User: The target is antibiotic biosynthesis monooxygenase from Sphingobacterium.

Target sequence: MVLEVVKLTVKEGQQENFERDYKIAAQYISASKGYIRHSIHKSLEKSNEYIQFVEWENLEDHTVTFFESELFQEWAKLLHHYYDPMPTVEHYDTANILG

Starting nanobody: EVKLVESGGGLVQPGGSLRLSCAASGFTHDFYLDGWYRQTPGKQRDLVADIDMGGSTNYGDSVKGRFTISRDNTKNTVYLQMNSLKPEDTAVYYCARNPYFLVGVPDHWGQGTQVTVSS

Modelled complex:
């Protein structure tokens, strides 16, 4: 299992619109093969920043299967215009080093 | 299935200009970071410039101010305008494409086009 971690910077003044559309767009990523769960959280320090966590069965379920799918295109259509800059992602092992 | 094809390379005198083109085909969408890289024999491929689907650009220090990357989404083509060319710009130029959110070595590469700057 793989943890996707993404910091999102949303254009100032667009936070309410972004959150509304995110709730709609969530259906697209959650329908993708290998998706397990996700969450998105507002930053306490910067009102236009969010952090998104997505768990996938395999890395390529995100970077290939979802990315190349019609589901990704619907997701991107709703959300990508809110971002400045466009986000980059990191992937982590879901195994907790504390056990 | 997916393909990147470079064109526009050639021989040019120092101080001259060239425009490289990279045509993308077989991709289902354009949510990619597009870039130009160059390689001299025995060296790694170095980033020359990249551009995202929103038009945000990044340049290598040695080409900043002389080269301009641009992208035409309606033609699925990325360009590199190279001005004030120097002998040290001589290299094989590759276009490359990576999902916009991934850092590191691009997944998709063209075959390369030779640029030679010599009198």

All structures and changes in binding here are predictions, not measurements.

The first round is F31K+Y32S in CDR1, numbering each chain sequentially. Binder F31 rests against target F67, F72, A76 and H80, and binder Y32 against F67. Where does the variant land relative to the start?

Reply: Far below it in predicted binding. No reliable pose emerges. Losing both rings probably uncovers a hydrophobic helical patch, though their effects can't be separated.

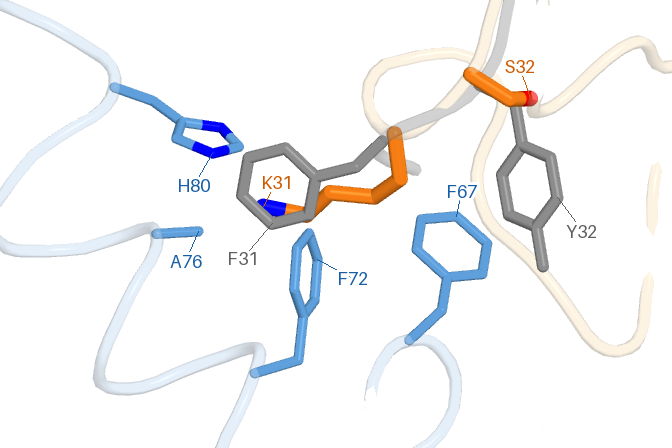
F31K+Y32S is laid onto the earlier pose by target F67, F72, A76 and H80, with old side chains gray, new ones orange and target residues blue. Throughout, dashed lines are the polar contacts of just the one model drawn; the text counts only contacts that most of the models share.

User: Binder T28 grazes target E68 and Q73. In CDR3, F101 contacts target H62, T63, F67 and V89, sharing a backbone hydrogen bond with V89. Does T28H+F101V bind better or worse?

Reply: Far worse, by prediction, with no dependable placement. Valine may be too short to fill the ring's space, but T28H could contribute.

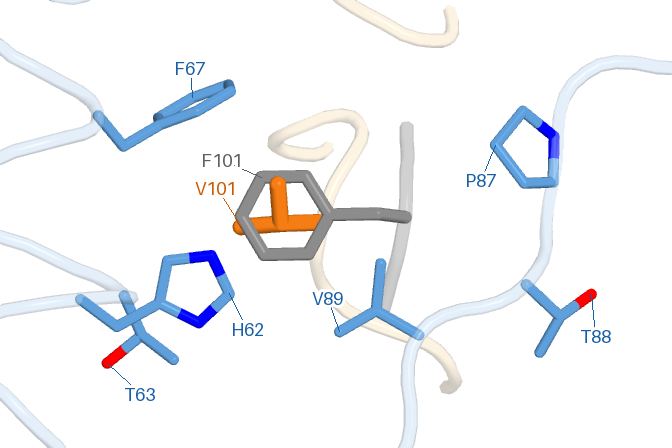
F101V is shown with target H62, T63, F67 and V89.

User: Is F31Y, at the ring meeting target F67, F72, A76 and H80, bad news for binding?

Reply: No, predicted binding rises, and this becomes the running best. Tyrosine keeps the same partners, so contacts alone don't explain the gain. Its hydroxyl may suit the patch's polar edge.

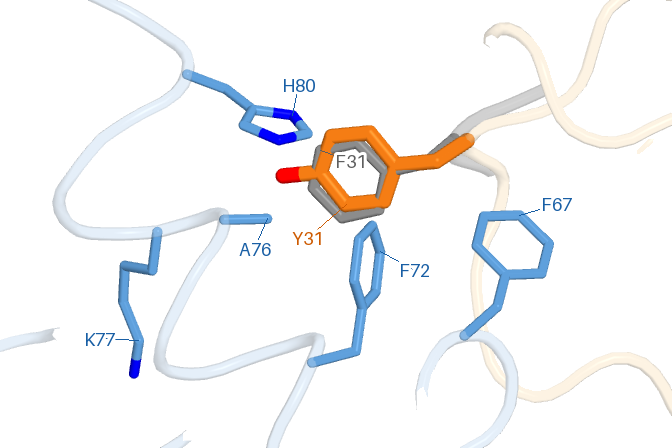
F31Y is shown with target F67, F72, A76, K77 and H80.

User: T28V+Y32R replaces the threonine skimming target E68 and Q73 and the tyrosine against target F67. Is binding up, down or flat?

Reply: Down sharply in the prediction, and the pose is uncertain. Arginine may be a poor substitute for ring packing, although T28V isn't tested alone.

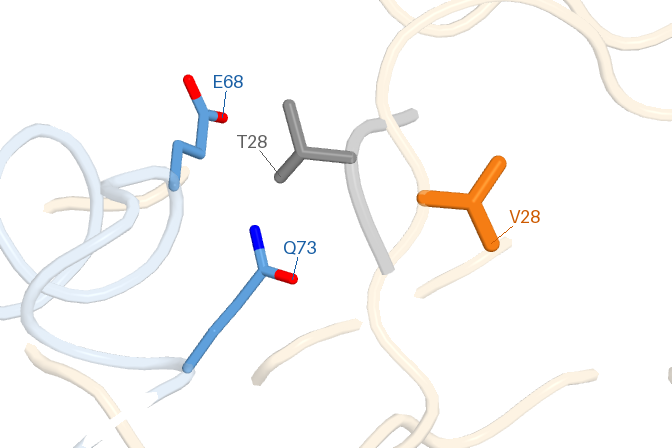
T28V is laid onto the earlier pose beside target E68 and Q73.

User: In CDR3, neither N98 nor D107 touches the target steadily. Does N98G+D107N leave binding unchanged?

Reply: No, modelled binding goes up, and both join the running best. Binder G98 brushes target F67, while N107 hydrogen-bonds to target E68 and the T63 backbone. Binder H108 gains packing and a hydrogen bond with E68, though binder H29 loses its packing against target Q73. Removing a negative charge near E68 plausibly helps, and glycine may let the loop settle.

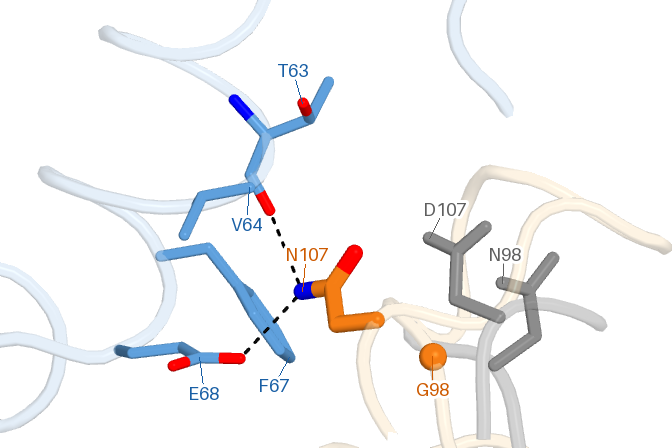
N98G+D107N is shown with target T63, V64, F67 and E68.

User: Binder Y31 covers target F67, F72, A76 and H80, and CDR3's P99 also meets F67. Where does Y31L+P99L land relative to the running best?

Reply: Far below it, as computed, without a trustworthy pose. Leucines remain hydrophobic, so ring shape or proline's rigidity may be what is missing.

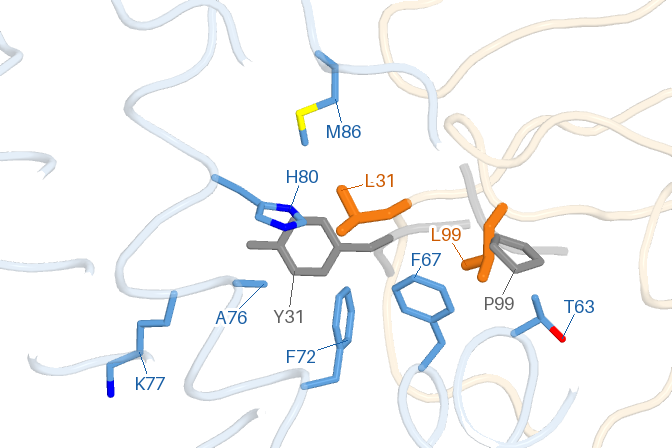
Y31L+P99L is shown with target T63, F67, F72, A76 and H80.

User: Binder P99 lies against target F67, and binder Y100 now against target M86. Does P99R+Y100V leave binding better or worse?

Reply: Much worse, the prediction says, with no clear pose. Charge beside F67 and a smaller side chain at M86 could each spoil the packing.

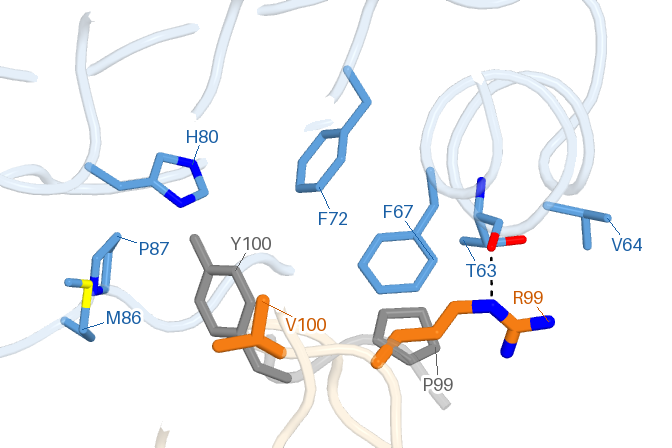
P99R+Y100V is shown with target F67, H80, M86 and P87.

User: Is P99A alone, at that contact with target F67, bad news?

Reply: Yes, predicted binding suffers. Alanine still reaches F67, which suggests proline adds a snugger fit or holds the loop in shape.

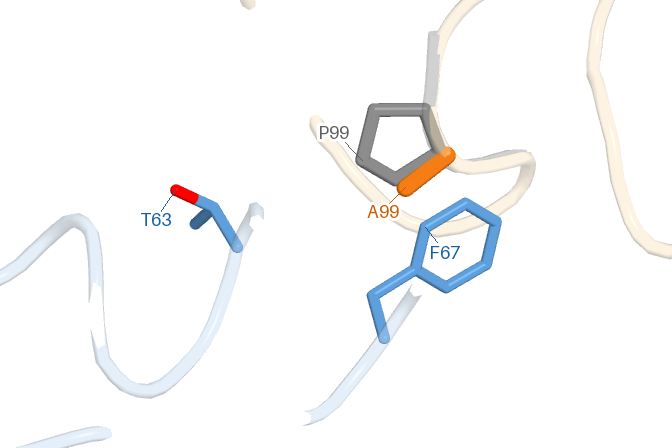
P99A is shown with target T63 and F67.

User: CDR3's L102 leans on target T63. Up, down or flat after L102Y?

Reply: About flat in the prediction, so leucine stays. Tyrosine finds no lasting partner, implying that leucine's contact adds little.

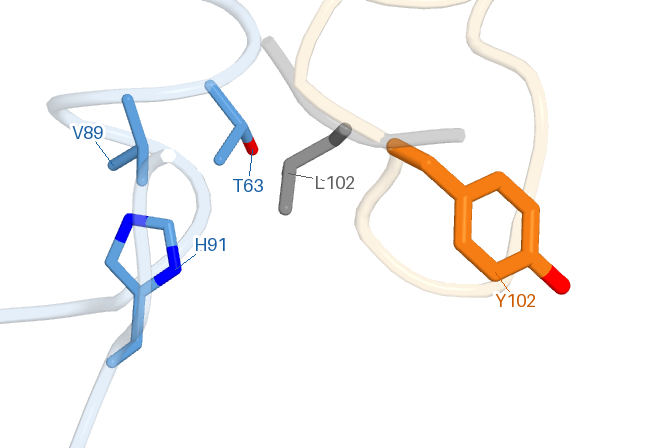
L102Y is shown with target T63, V89 and H91.

User: CDR2's M53 touches target M86, and binder L102 touches target T63. Does M53R+L102G leave binding unchanged?

Reply: Yes, roughly, as modelled, and neither is kept. R53 only skims M86, and G102 has no stable contact. Binder F101 picks up target T63 but loses F67. Both substituted positions seem tolerant, unless their effects cancel.

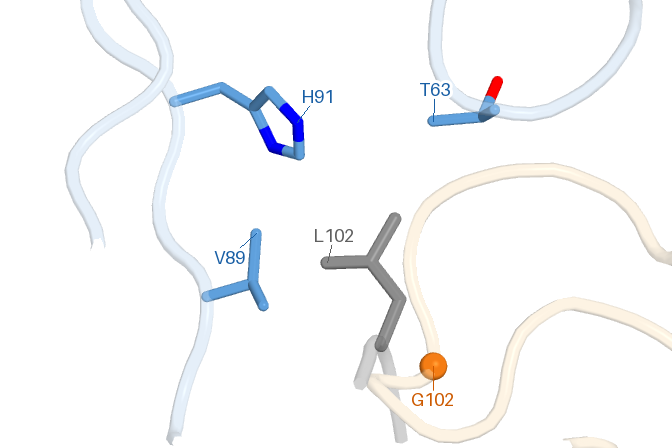
L102G is shown with target T63, V89 and H91.

User: P99Y+Y100F changes the residues against target F67 and M86, respectively. Where does it land?

Reply: Far below the running best in predicted binding, with no convincing pose. Tyrosine may crowd proline's space, though the hydroxyl lost at 100 could also matter.

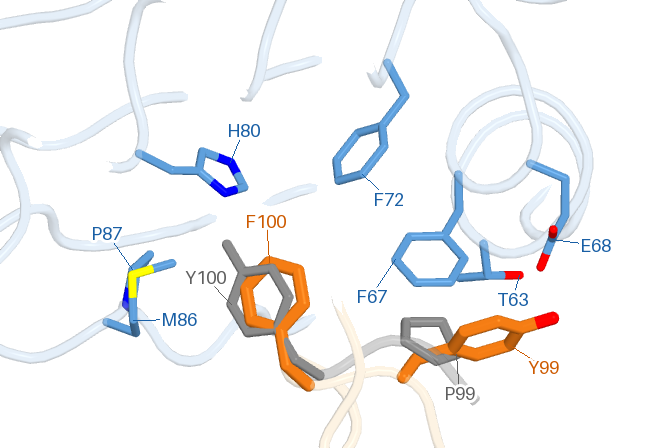
P99Y+Y100F is shown with target F67, H80, M86 and P87.

User: CDR3's H108 lies against target E68 and hydrogen-bonds to it. Tell me whether H108Y binds better or worse.

Reply: Worse, by prediction. Tyrosine keeps both interactions, so contacts don't explain the drop. Histidine's smaller size or ability to carry positive charge may suit glutamate better.

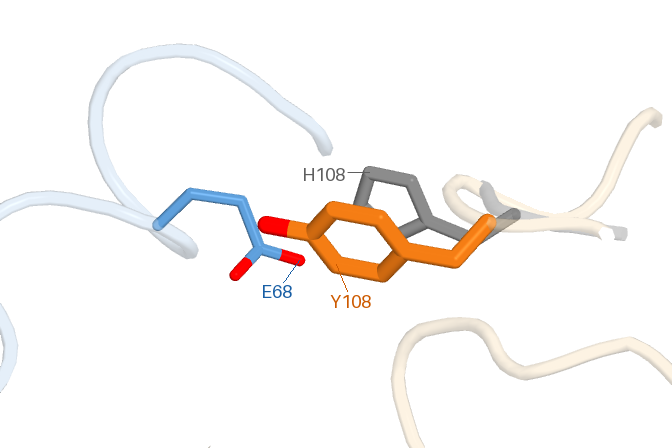
H108Y is shown with target E68.

User: Binder G98 only brushes target F67. Is G98P bad news?

Reply: Yes, computed binding falls steeply. Proline makes no steady contact. Losing so light a touch hardly accounts for that, so its restricted backbone probably distorts CDR3.

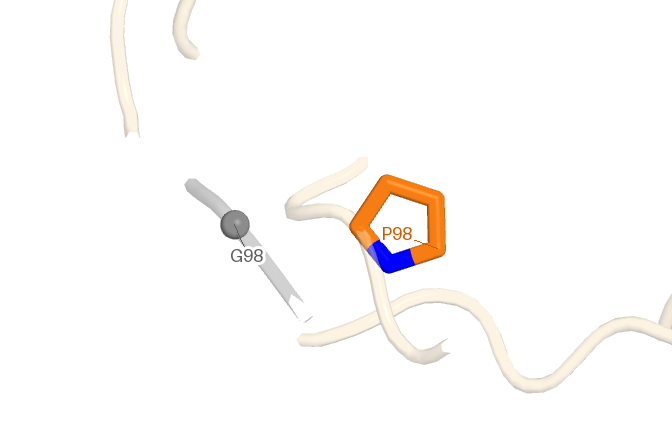
G98P is shown with no target residue close enough to draw.

User: CDR1's H29 hydrogen-bonds to target F67's backbone and nestles against F67 and F72. Binder Y32 also meets F67. Up, down or flat after H29T+Y32R?

Reply: Far down, as predicted. T29 touches F67 and hydrogen-bonds to target Q73, but the backbone bond is gone, and R32 hardly reaches F67. Binder Y31 loses F67 too, while binder F27 gains target E68. The likely cost is dismantling the rings around F67.

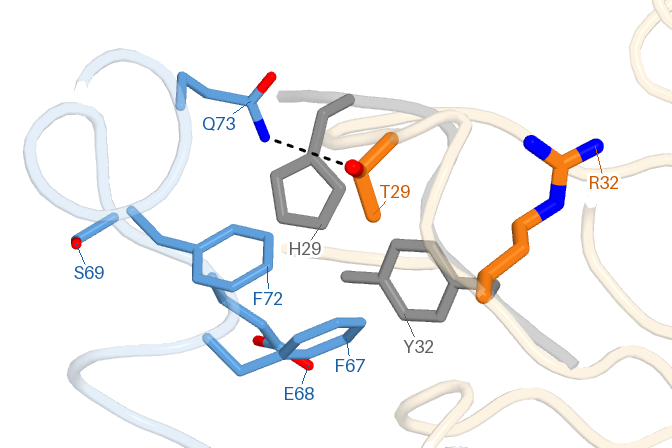
H29T+Y32R is shown with target F67, E68, F72 and Q73.

User: Binder L102 contacts target T63, while its neighbor V103 now has no steady partner. Does L102D+V103P leave binding unchanged?

Reply: No, predicted binding goes up, and both are carried forward. D102 makes no lasting contact, but binder P103 and F101 now press against T63. Given the tolerance at 102, proline shaping the loop is a plausible cause, though neither substitution is isolated.

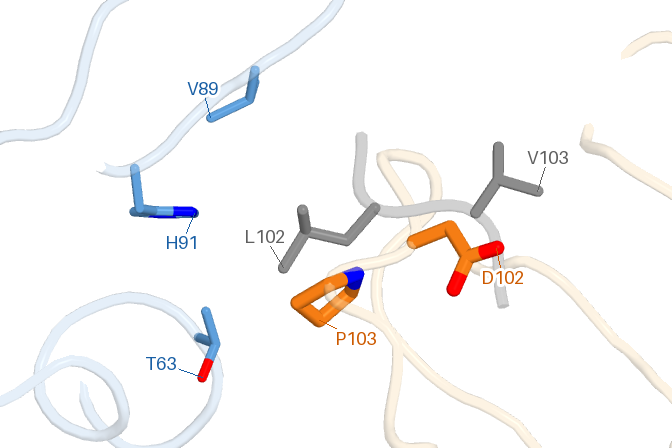
L102D+V103P is shown with target T63, V89 and H91.

User: Binder Y32 now touches target F67 and E68, hydrogen-bonding to the latter, and binder Y100 meets target M86. Where does Y32M+Y100N land?

Reply: Far below the running best in the prediction, with no reliable placement. Losing either ring, or the bond to E68, could be responsible.

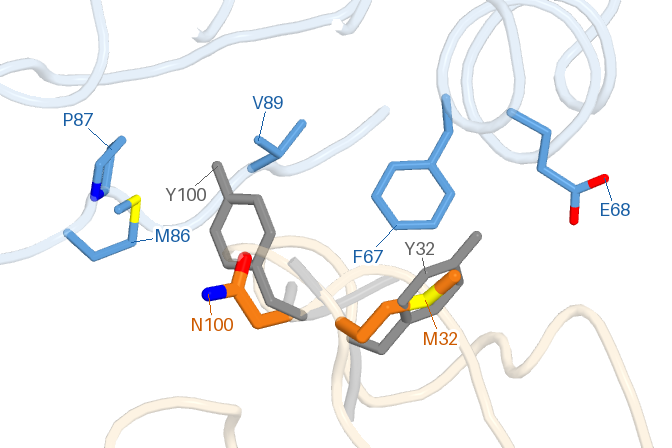
Y32M+Y100N is shown with target F67, E68, M86, P87 and V89.

User: Which design is best overall?

Reply: The one carrying F31Y+N98G+L102D+V103P+D107N. It is predicted to bind far better than the start, with a confidently modelled interface.

Final sequence: EVKLVESGGGLVQPGGSLRLSCAASGFTHDYYLDGWYRQTPGKQRDLVADIDMGGSTNYGDSVKGRFTISRDNTKNTVYLQMNSLKPEDTAVYYCARGPYFDPGVPNHWGQGTQVTVSS

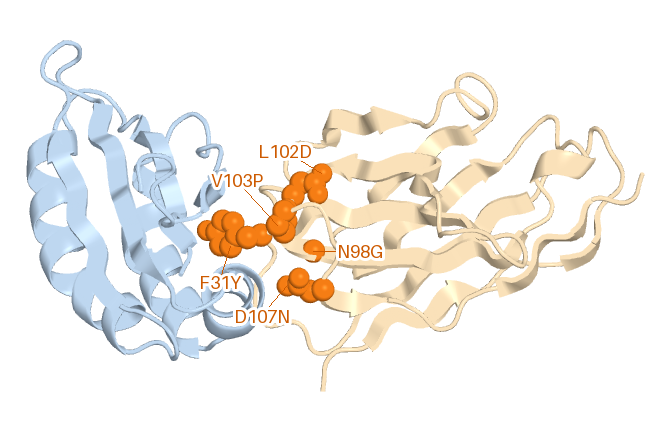
The final complex is shown with the target pale blue, the binder pale orange and side chains differing from the start as orange spheres.

User: What does this target want from a binder?

Reply: The predictions favor rings around the target's helical F67: binder H29, Y31, Y32, P99 and F101. Tyrosine is preferred to phenylalanine at 31, and proline to alanine at 99. Binder Y100 covers target M86, though the evidence for 29, 32, 100 and 101 comes from paired substitutions.

Near target E68 and T63, they favor non-acidic hydrogen-bond donors, binder N107 and H108, in a loop with G98 and P103. Binder position 102 accepts varied side chains, and 53 may too.

They argue against proline at 98, tyrosine at 108, bulky replacements at 99, and stripping aromatic side chains from CDR1 or CDR3.